A surface of exposed β-strands and acidic loops poses a hard chemical problem. Its hydroxyls, carboxylates and backbone groups are already well served by water, so a binder must replace the hydrogen bonds it displaces while covering what nonpolar surface it can. The target here, a cupin type-2 domain-containing protein, offers such a site, and the binder is a nanobody. All structures and binding outcomes below are computed predictions, not measurements.

Target sequence: MKKVTMSSVPRTKADMSDLGSGGLMTGTQVWRQSILDPADSNNFNFAIVAFDAGSRNKFHKHSGDQILVVTEGTGIVATDDESLTVTEGDVVVIPAGENHWHGAPDSTSMAHITITVKGSQTEQTEA

Starting nanobody: QVQLQESGGGLVQPGGSLRLSCAASGTIKRFDVMGWYRQAPGKERELVASIIGDDHTYYAESVEGRFTISRDNVKNTLYLQMNSLKPEDTAMYYCRDEISNSWGQGTQVTVSS

Structure prediction before any mutation:
Amino acid sequence: MKKVTMSSVPRTKADMSDLGSGGLMTGTQVWRQSILDPADSNNFNFAIVAFDAGSRNKFHKHSGDQILVVTEGTGIVATDDESLTVTEGDVVVIPAGENHWHGAPDSTSMAHITITVKGSQTEQTEA
Amino acid sequence: QVQLQESGGGLVQPGGSLRLSCAASGTIKRFDVMGWYRQAPGKERELVASIIGDDHTYYAESVEGRFTISRDNVKNTLYLQMNSLKPEDTAMYYCRDEISNSWGQGTQVTVSS
């Protein structure tokens, strides 16, 4: 059994995509906290992603399901067909294969837990 | 690319009203985050109001209760209804699509007696 206090894990900068360099994150700045290490679970990845105001990931899909749990602020989760605001305490289930993005508008920042299936593949669909 | 064109600015007396329009065109599938910004002479550009996804609007404190943002998804047009205008609302007003990081050319609003 392992306990991790999420607030004790420092945030580190995610790589930002500029000028078509191919990365997933765009806008101002995205941060990550690696909460579980690869050896901690056979089944799950578990991290926090934090979006400064005006940052997001690009449209993408995963080969497994993704769960988001919003822990701070207010952000957006969008698919090809809808977009919804999310705030602290909201849970979003993104089924495998659903083309989506999430992040923060200029007016607010947002952070969420992300849980993915270990071994899930990511396909970016926005250049 | 997304193209944005503002219209509806002009000269108005204090207490008056104006309606700004922003016609959006291009290959973007959805305009999920769109907003109005303004820049007064000698000041930085500030966010005035935005539509955030399908279910939320944002207003800066200085305009809340006086301005109303709306969108016509059929025409791909963003609106800003500005009521009870004050001299401090004088600025160049810009439309923005946050997803494509596209800006319009701006439309001038001048509130003076």

Residues are numbered sequentially along each chain, without an antibody scheme. Each mutant is built on the current lead, initially the starting nanobody, and compared with it.

The first mutant changes Arg96 to Ser in CDR3, where the arginine forms a salt bridge with target Asp106. The short version: likely worse binding. Serine makes no lasting contact, presumably because it has neither the reach nor the charge to engage the carboxylate. Arg96 stays.

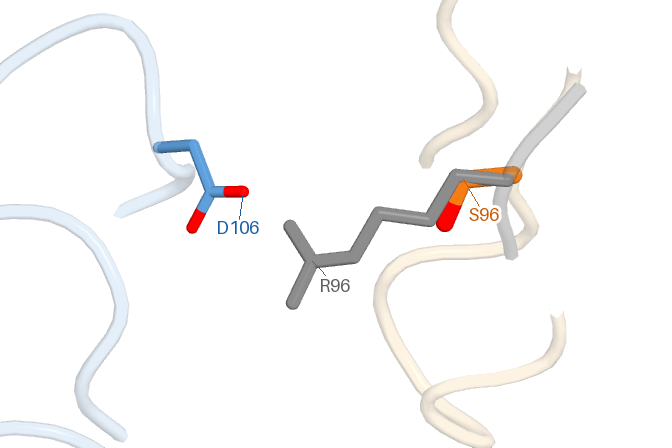
Arg96 to Ser near target Asp106, with the old side chain gray, the new one orange and target residues blue. These views use one predicted model apiece and draw its polar contacts as dashes; only those that persist from model to model count as bonds in the text.

In CDR1, Arg30 lies against target Asp81 and Glu82 and hydrogen bonds to Ser83 and the Asp81 backbone. Per the model, changing Arg30 to Lys probably lowers affinity. Lysine only grazes Ser83, and binder Ile99 loses its hold on target Arg56. Since the charge is preserved, the branched hydrogen bond donors of arginine seem to be what matters.

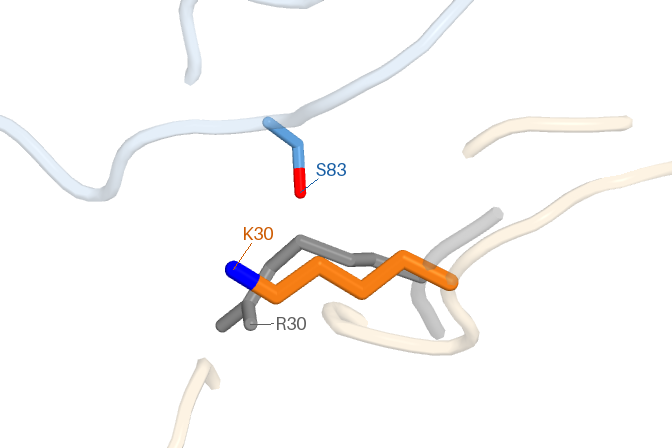
Arg30 to Lys beside target Ser83, with the old binder laid onto the new pose.

Two CDR3 changes are made together, Arg96 to Ser and Ile99 to Met. Arg96 pairs with target Asp106, while Ile99 rests against target Arg56 and Trp101 and bonds to Arg56 through its backbone. The predicted outcome for binding is a steep decline. The model cannot place this mutant reliably. It fares worse than Ser96 alone, suggesting that methionine adds a penalty, at least in this background.

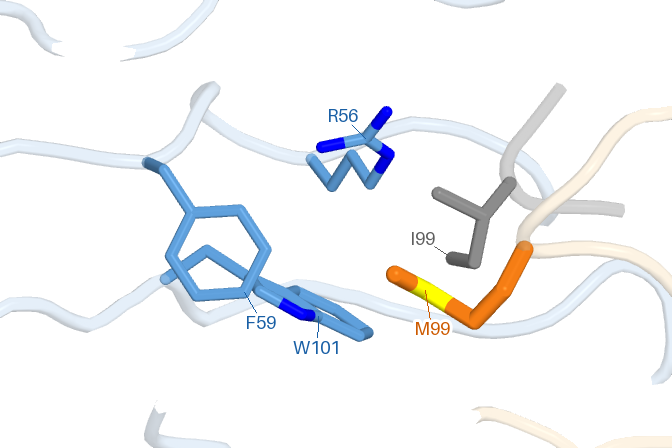
Ile99 to Met with target Arg56, Phe59 and Trp101.

Asp32 of CDR1 touches target Ser83 and hydrogen bonds to it. Calculations indicate that changing Asp32 to Ala strongly disfavors complex formation. No dependable binding geometry emerges, so this modest polar contact may help to position the whole loop.

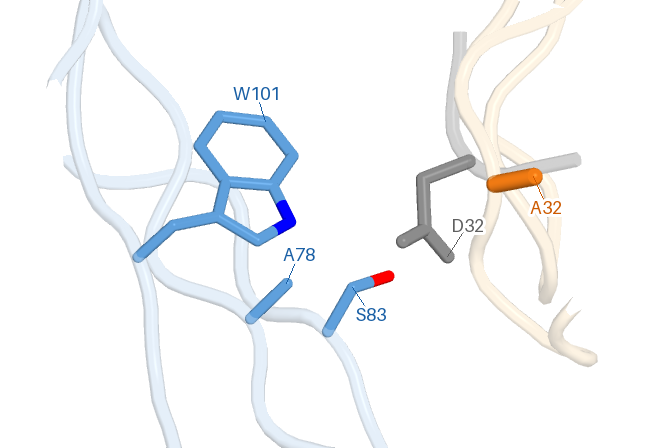
Asp32 to Ala with target Ala78, Ser83 and Trp101.

In CDR2, Asp54 sits against target Ser83, with hydrogen bonds involving both backbones. If the change of Asp54 to Tyr is tested, it should come out behind the current lead. Tyrosine finds no stable partner, and binder Arg30 also loses its bond to Ser83. The ring is probably too bulky to settle where aspartate does.

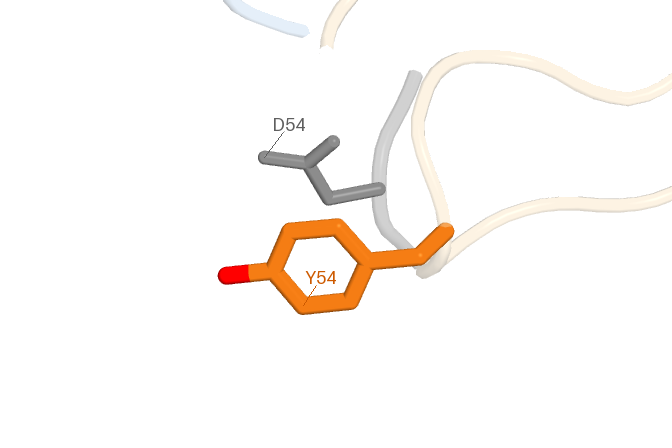
Asp54 to Tyr, with the old binder laid onto the new pose.

The next mutant combines Asp32 to Ile with His56 to Asp. Asp32 bonds to target Ser83, and His56 of CDR2 leans on target Thr85. In short, binding is likely worse. Ile32 still touches Ser83 but cannot make the hydrogen bond, and Asp56 scarcely reaches Thr85. Either loss could contribute, and this pair alone cannot separate them.

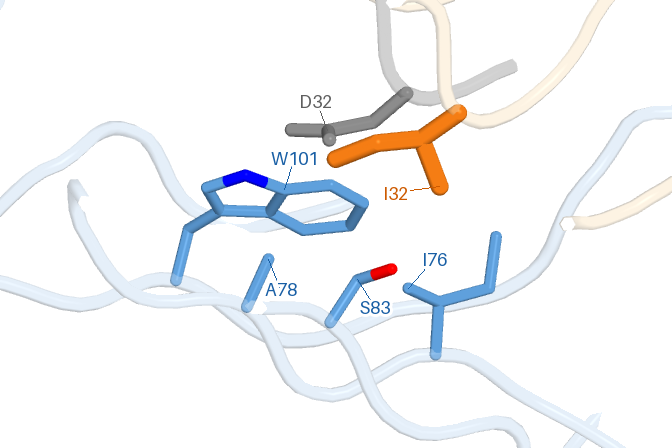
Asp32 to Ile with target Ile76, Ala78, Ser83 and Trp101.

Val33 of CDR1 makes a nonpolar contact with target Ile76. According to the model, changing Val33 to Leu probably boosts affinity. Leucine keeps that contact and extends to target Trp101 and Pro105. Its extra carbon plausibly shields more of this hydrophobic patch from water, without introducing a polar group that needs a partner. The Leu33 mutant becomes the current lead.

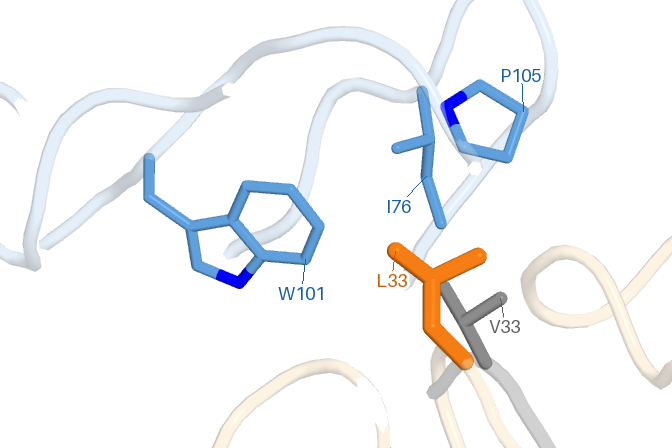
Val33 to Leu with target Ile76, Trp101 and Pro105.

A change is now made in CDR2, Asp54 to Pro, replacing a residue closely hydrogen bonded to target Ser83. The computed outcome for binding is an improvement. Proline gives up those bonds and nestles against target Ser83 and Leu84. Meanwhile binder Arg30 trades the backbone of target Asp81 for that of Thr79, Asp80 and Glu82. The compact ring may fit where tyrosine does not, stiffening the loop while removing a negative charge near an acidic stretch. Pro54 joins Leu33 in the current lead.

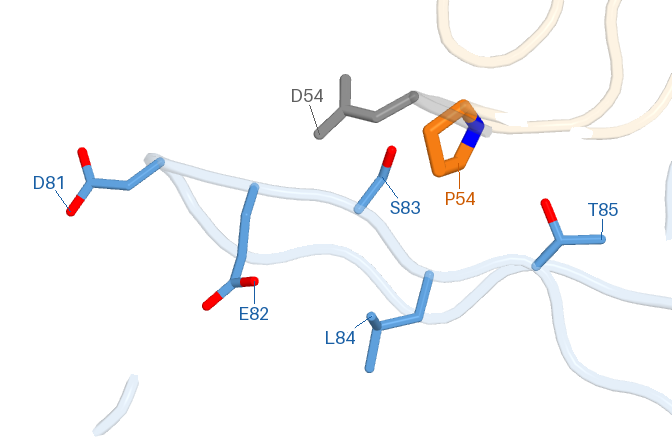
Asp54 to Pro alongside target residues Asp81 through Thr85.

The following mutant pairs Phe31 to Ile with Ile99 to Val. Phe31 of CDR1 has no persistent target contact, whereas Ile99 touches target Trp101 and bonds through its backbone to Arg56. The calculations indicate that the pair favors complex formation. Ile31 likewise makes no persistent contact, and Val99 keeps the same partners. Elsewhere, binder His56 gains target Thr74, and binder Asp55 bonds to target Thr85 by its backbone instead of its side chain. These shifts do not clearly explain the gain, and neither change can be credited alone. Both are carried forward.

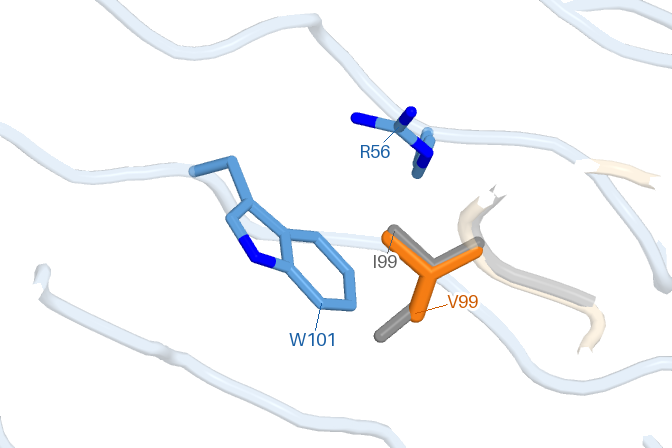
Ile99 to Val with target Arg56 and Trp101.

In the current lead, Asp32 touches target Ile76 and bonds to Ser83, while binder Gly53 just brushes target Ile76, Ser83 and Thr85. If Asp32 to Tyr and Gly53 to Ser are tested together, they should come out far behind the current lead. The model finds no convincing arrangement of the complex. Both changes add bulk close to the same strands, so crowding by either is possible.

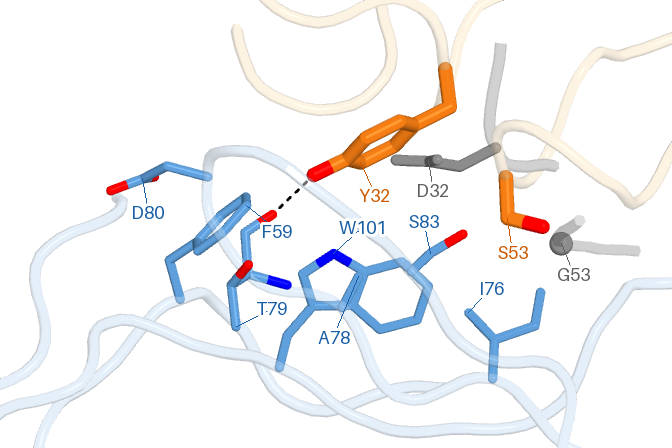
Asp32 to Tyr and Gly53 to Ser amid target residues including Ile76, Ala78, Ser83 and Trp101.

His56 to Asp is next made alone, at a point when the histidine lies against target Thr74 and Thr85. The short version: likely no change in binding. Aspartate only skims these threonines, but binder Asp55 gains packing against Thr85, perhaps in compensation. The current lead keeps His56. This result points to Ile32 as the likelier liability in the earlier pair, although the background has since changed.

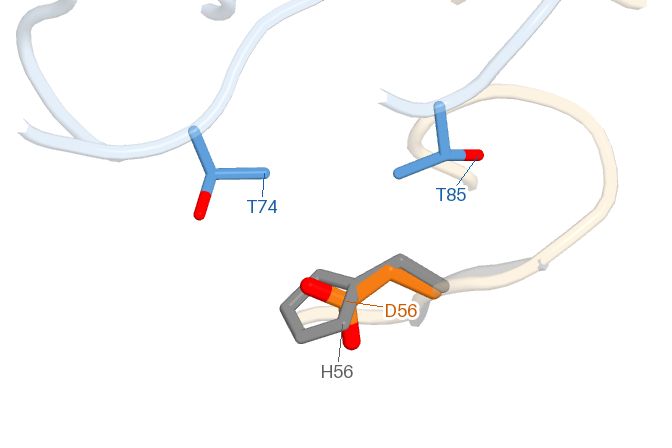
His56 to Asp with target Thr74 and Thr85.

Another mutant combines Pro54 to Asp with Glu98 to Gln. Pro54 contacts target Ser83 and Leu84, and Glu98 of CDR3 bonds to the backbone of target Asp106 despite their like charges. Per the model, the pair probably lowers affinity. Gln98 avoids the repulsion and adds a bond to the backbone of target Ala104. Asp54 regains its bonds to Ser83, but binder Arg30 returns to its earlier backbone partner, target Asp81. Losing proline could account for the decline, leaving the effect of glutamine unresolved.

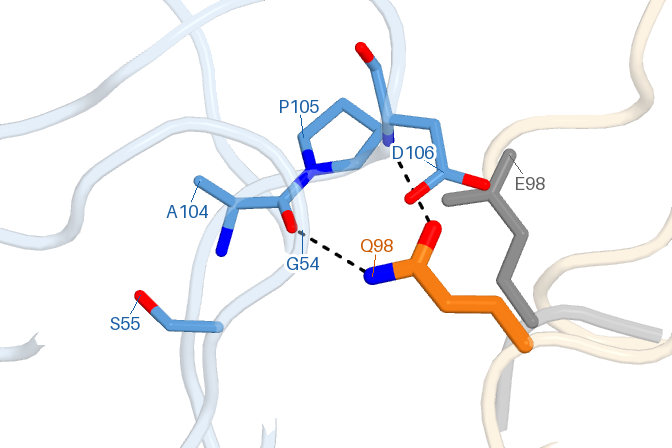
Glu98 to Gln near target residues including Ala104, Pro105 and Asp106.

A single change follows, Glu98 to Tyr, replacing the side chain that rests on target Asp106 and bonds to its backbone. The expected outcome for binding is a large decline. The binder has no trustworthy placement, so the cause is uncertain. An aromatic ring may fit so poorly here that relief of the charge repulsion counts for little.

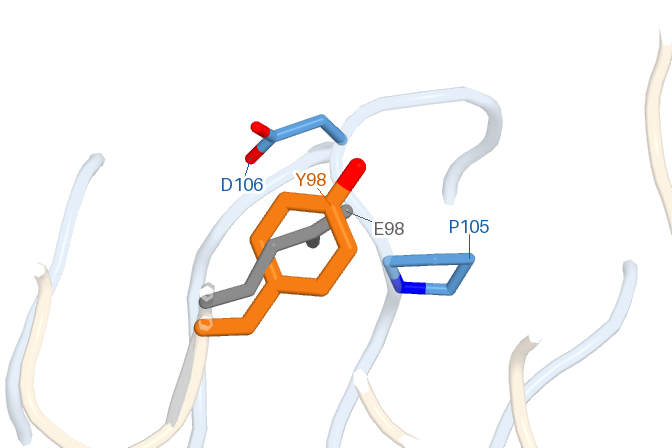
Glu98 to Tyr near target Pro105 and Asp106, with the mutant laid onto the earlier design's pose.

Changing Asp32 to Gly removes the side chain that meets target Ile76 and Ser83. By calculation, this strongly disfavors complex formation. Glycine holds no steady contact, binder Pro54 comes away from target Ser83 and Leu84, and binder Arg30 loses its bond to target Glu82. Taken with the alanine, isoleucine and tyrosine mutants, this suggests that aspartate has both the size and the polarity to keep neighboring contacts aligned.

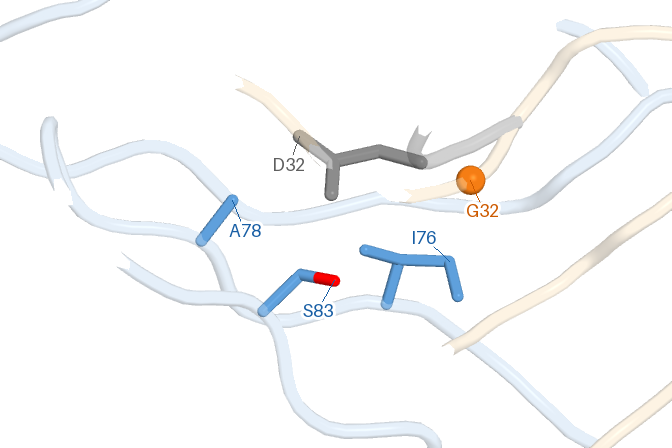
Asp32 to Gly with target Ile76, Ala78 and Ser83.

Leu33, in the current lead, rests on target Pro105. If Leu33 to Phe is tested, it should finish far behind that lead. The ring lies against target Ile76, Ser83, Leu84 and Thr85 instead. Binder Arg30 loses its bonds to target Thr79 and Asp80, and binder Asp55 its bond to Thr85. Phenylalanine touches more residues, but apparently at the price of displacing the polar contacts around it.

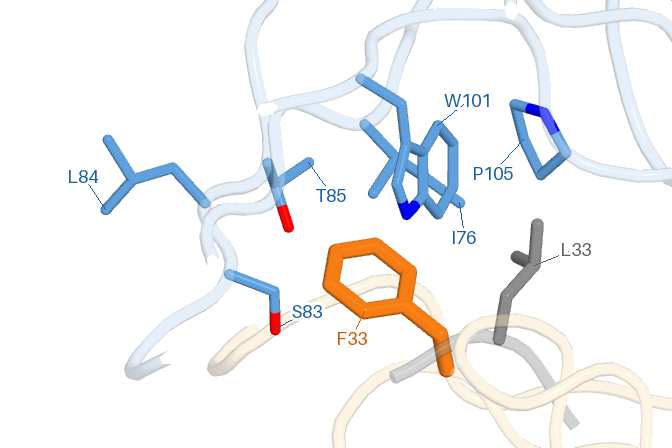
Leu33 to Phe with target Ile76, Ser83, Leu84, Thr85, Trp101 and Pro105.

Asp55 to Leu alters a CDR2 residue whose backbone hydrogen bonds to target Thr85. In brief, binding is likely much worse. Leucine retains that bond, so the contacts do not explain the result. Aspartate may support the shape of the turn, or simply suit a solvated position better.

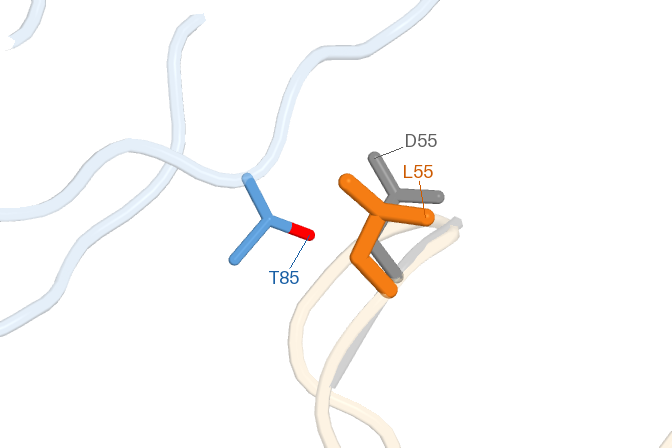
Asp55 to Leu beside target Thr85.

Binder Arg30 now lies along target Glu82 and bonds to the backbone of Thr79, Asp80 and Glu82. The model suggests that changing Arg30 to Gln probably lowers affinity. Glutamine makes only glancing contact with target Asp81, Glu82 and Ser83. Like lysine, it seems unable to reproduce the long reach and spread of donors that arginine combines.

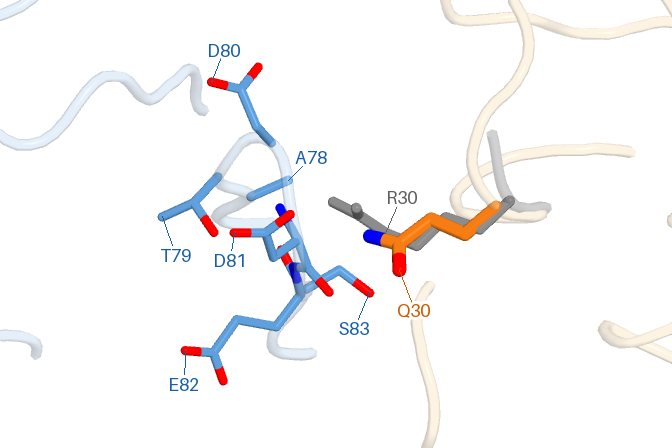
Arg30 to Gln alongside target residues Ala78 through Ser83.

The best design overall carries Phe31 to Ile, Val33 to Leu, Asp54 to Pro and Ile99 to Val. It is predicted to bind far better than the starting nanobody, and its interface is modelled with confidence.

Final nanobody: QVQLQESGGGLVQPGGSLRLSCAASGTIKRIDLMGWYRQAPGKERELVASIIGPDHTYYAESVEGRFTISRDNVKNTLYLQMNSLKPEDTAMYYCRDEVSNSWGQGTQVTVSS

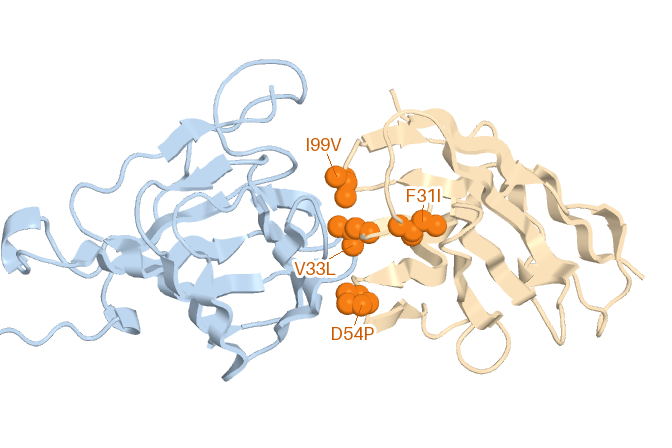
The final complex, with the target pale blue, the binder pale orange and side chains that differ from the start as orange spheres.

The predictions favor a binder that meets each acidic loop of this site with an arginine. Binder Arg30 engages the target backbone between Thr79 and Glu82, while binder Arg96, supported by framework Tyr37, holds target Asp106. Between them, the preferred residues are aspartate at position 32 for target Ser83, a medium aliphatic leucine at 33 for target Pro105, and proline at 54 against target Ser83 and Leu84. Binder Asp55 and Glu98 are best retained. Val99, which meets target Trp101 and Arg56, is favored in combination with Ile31, and position 56 accepts either histidine or aspartate.

The same predictions argue against replacing either arginine, trimming Asp32, putting leucine at 55, or introducing aromatic rings at 33, 54 or 98. They favor compact nonpolar side chains that cover the target's exposed hydrophobic surface while leaving the surrounding polar groups within reach of their partners.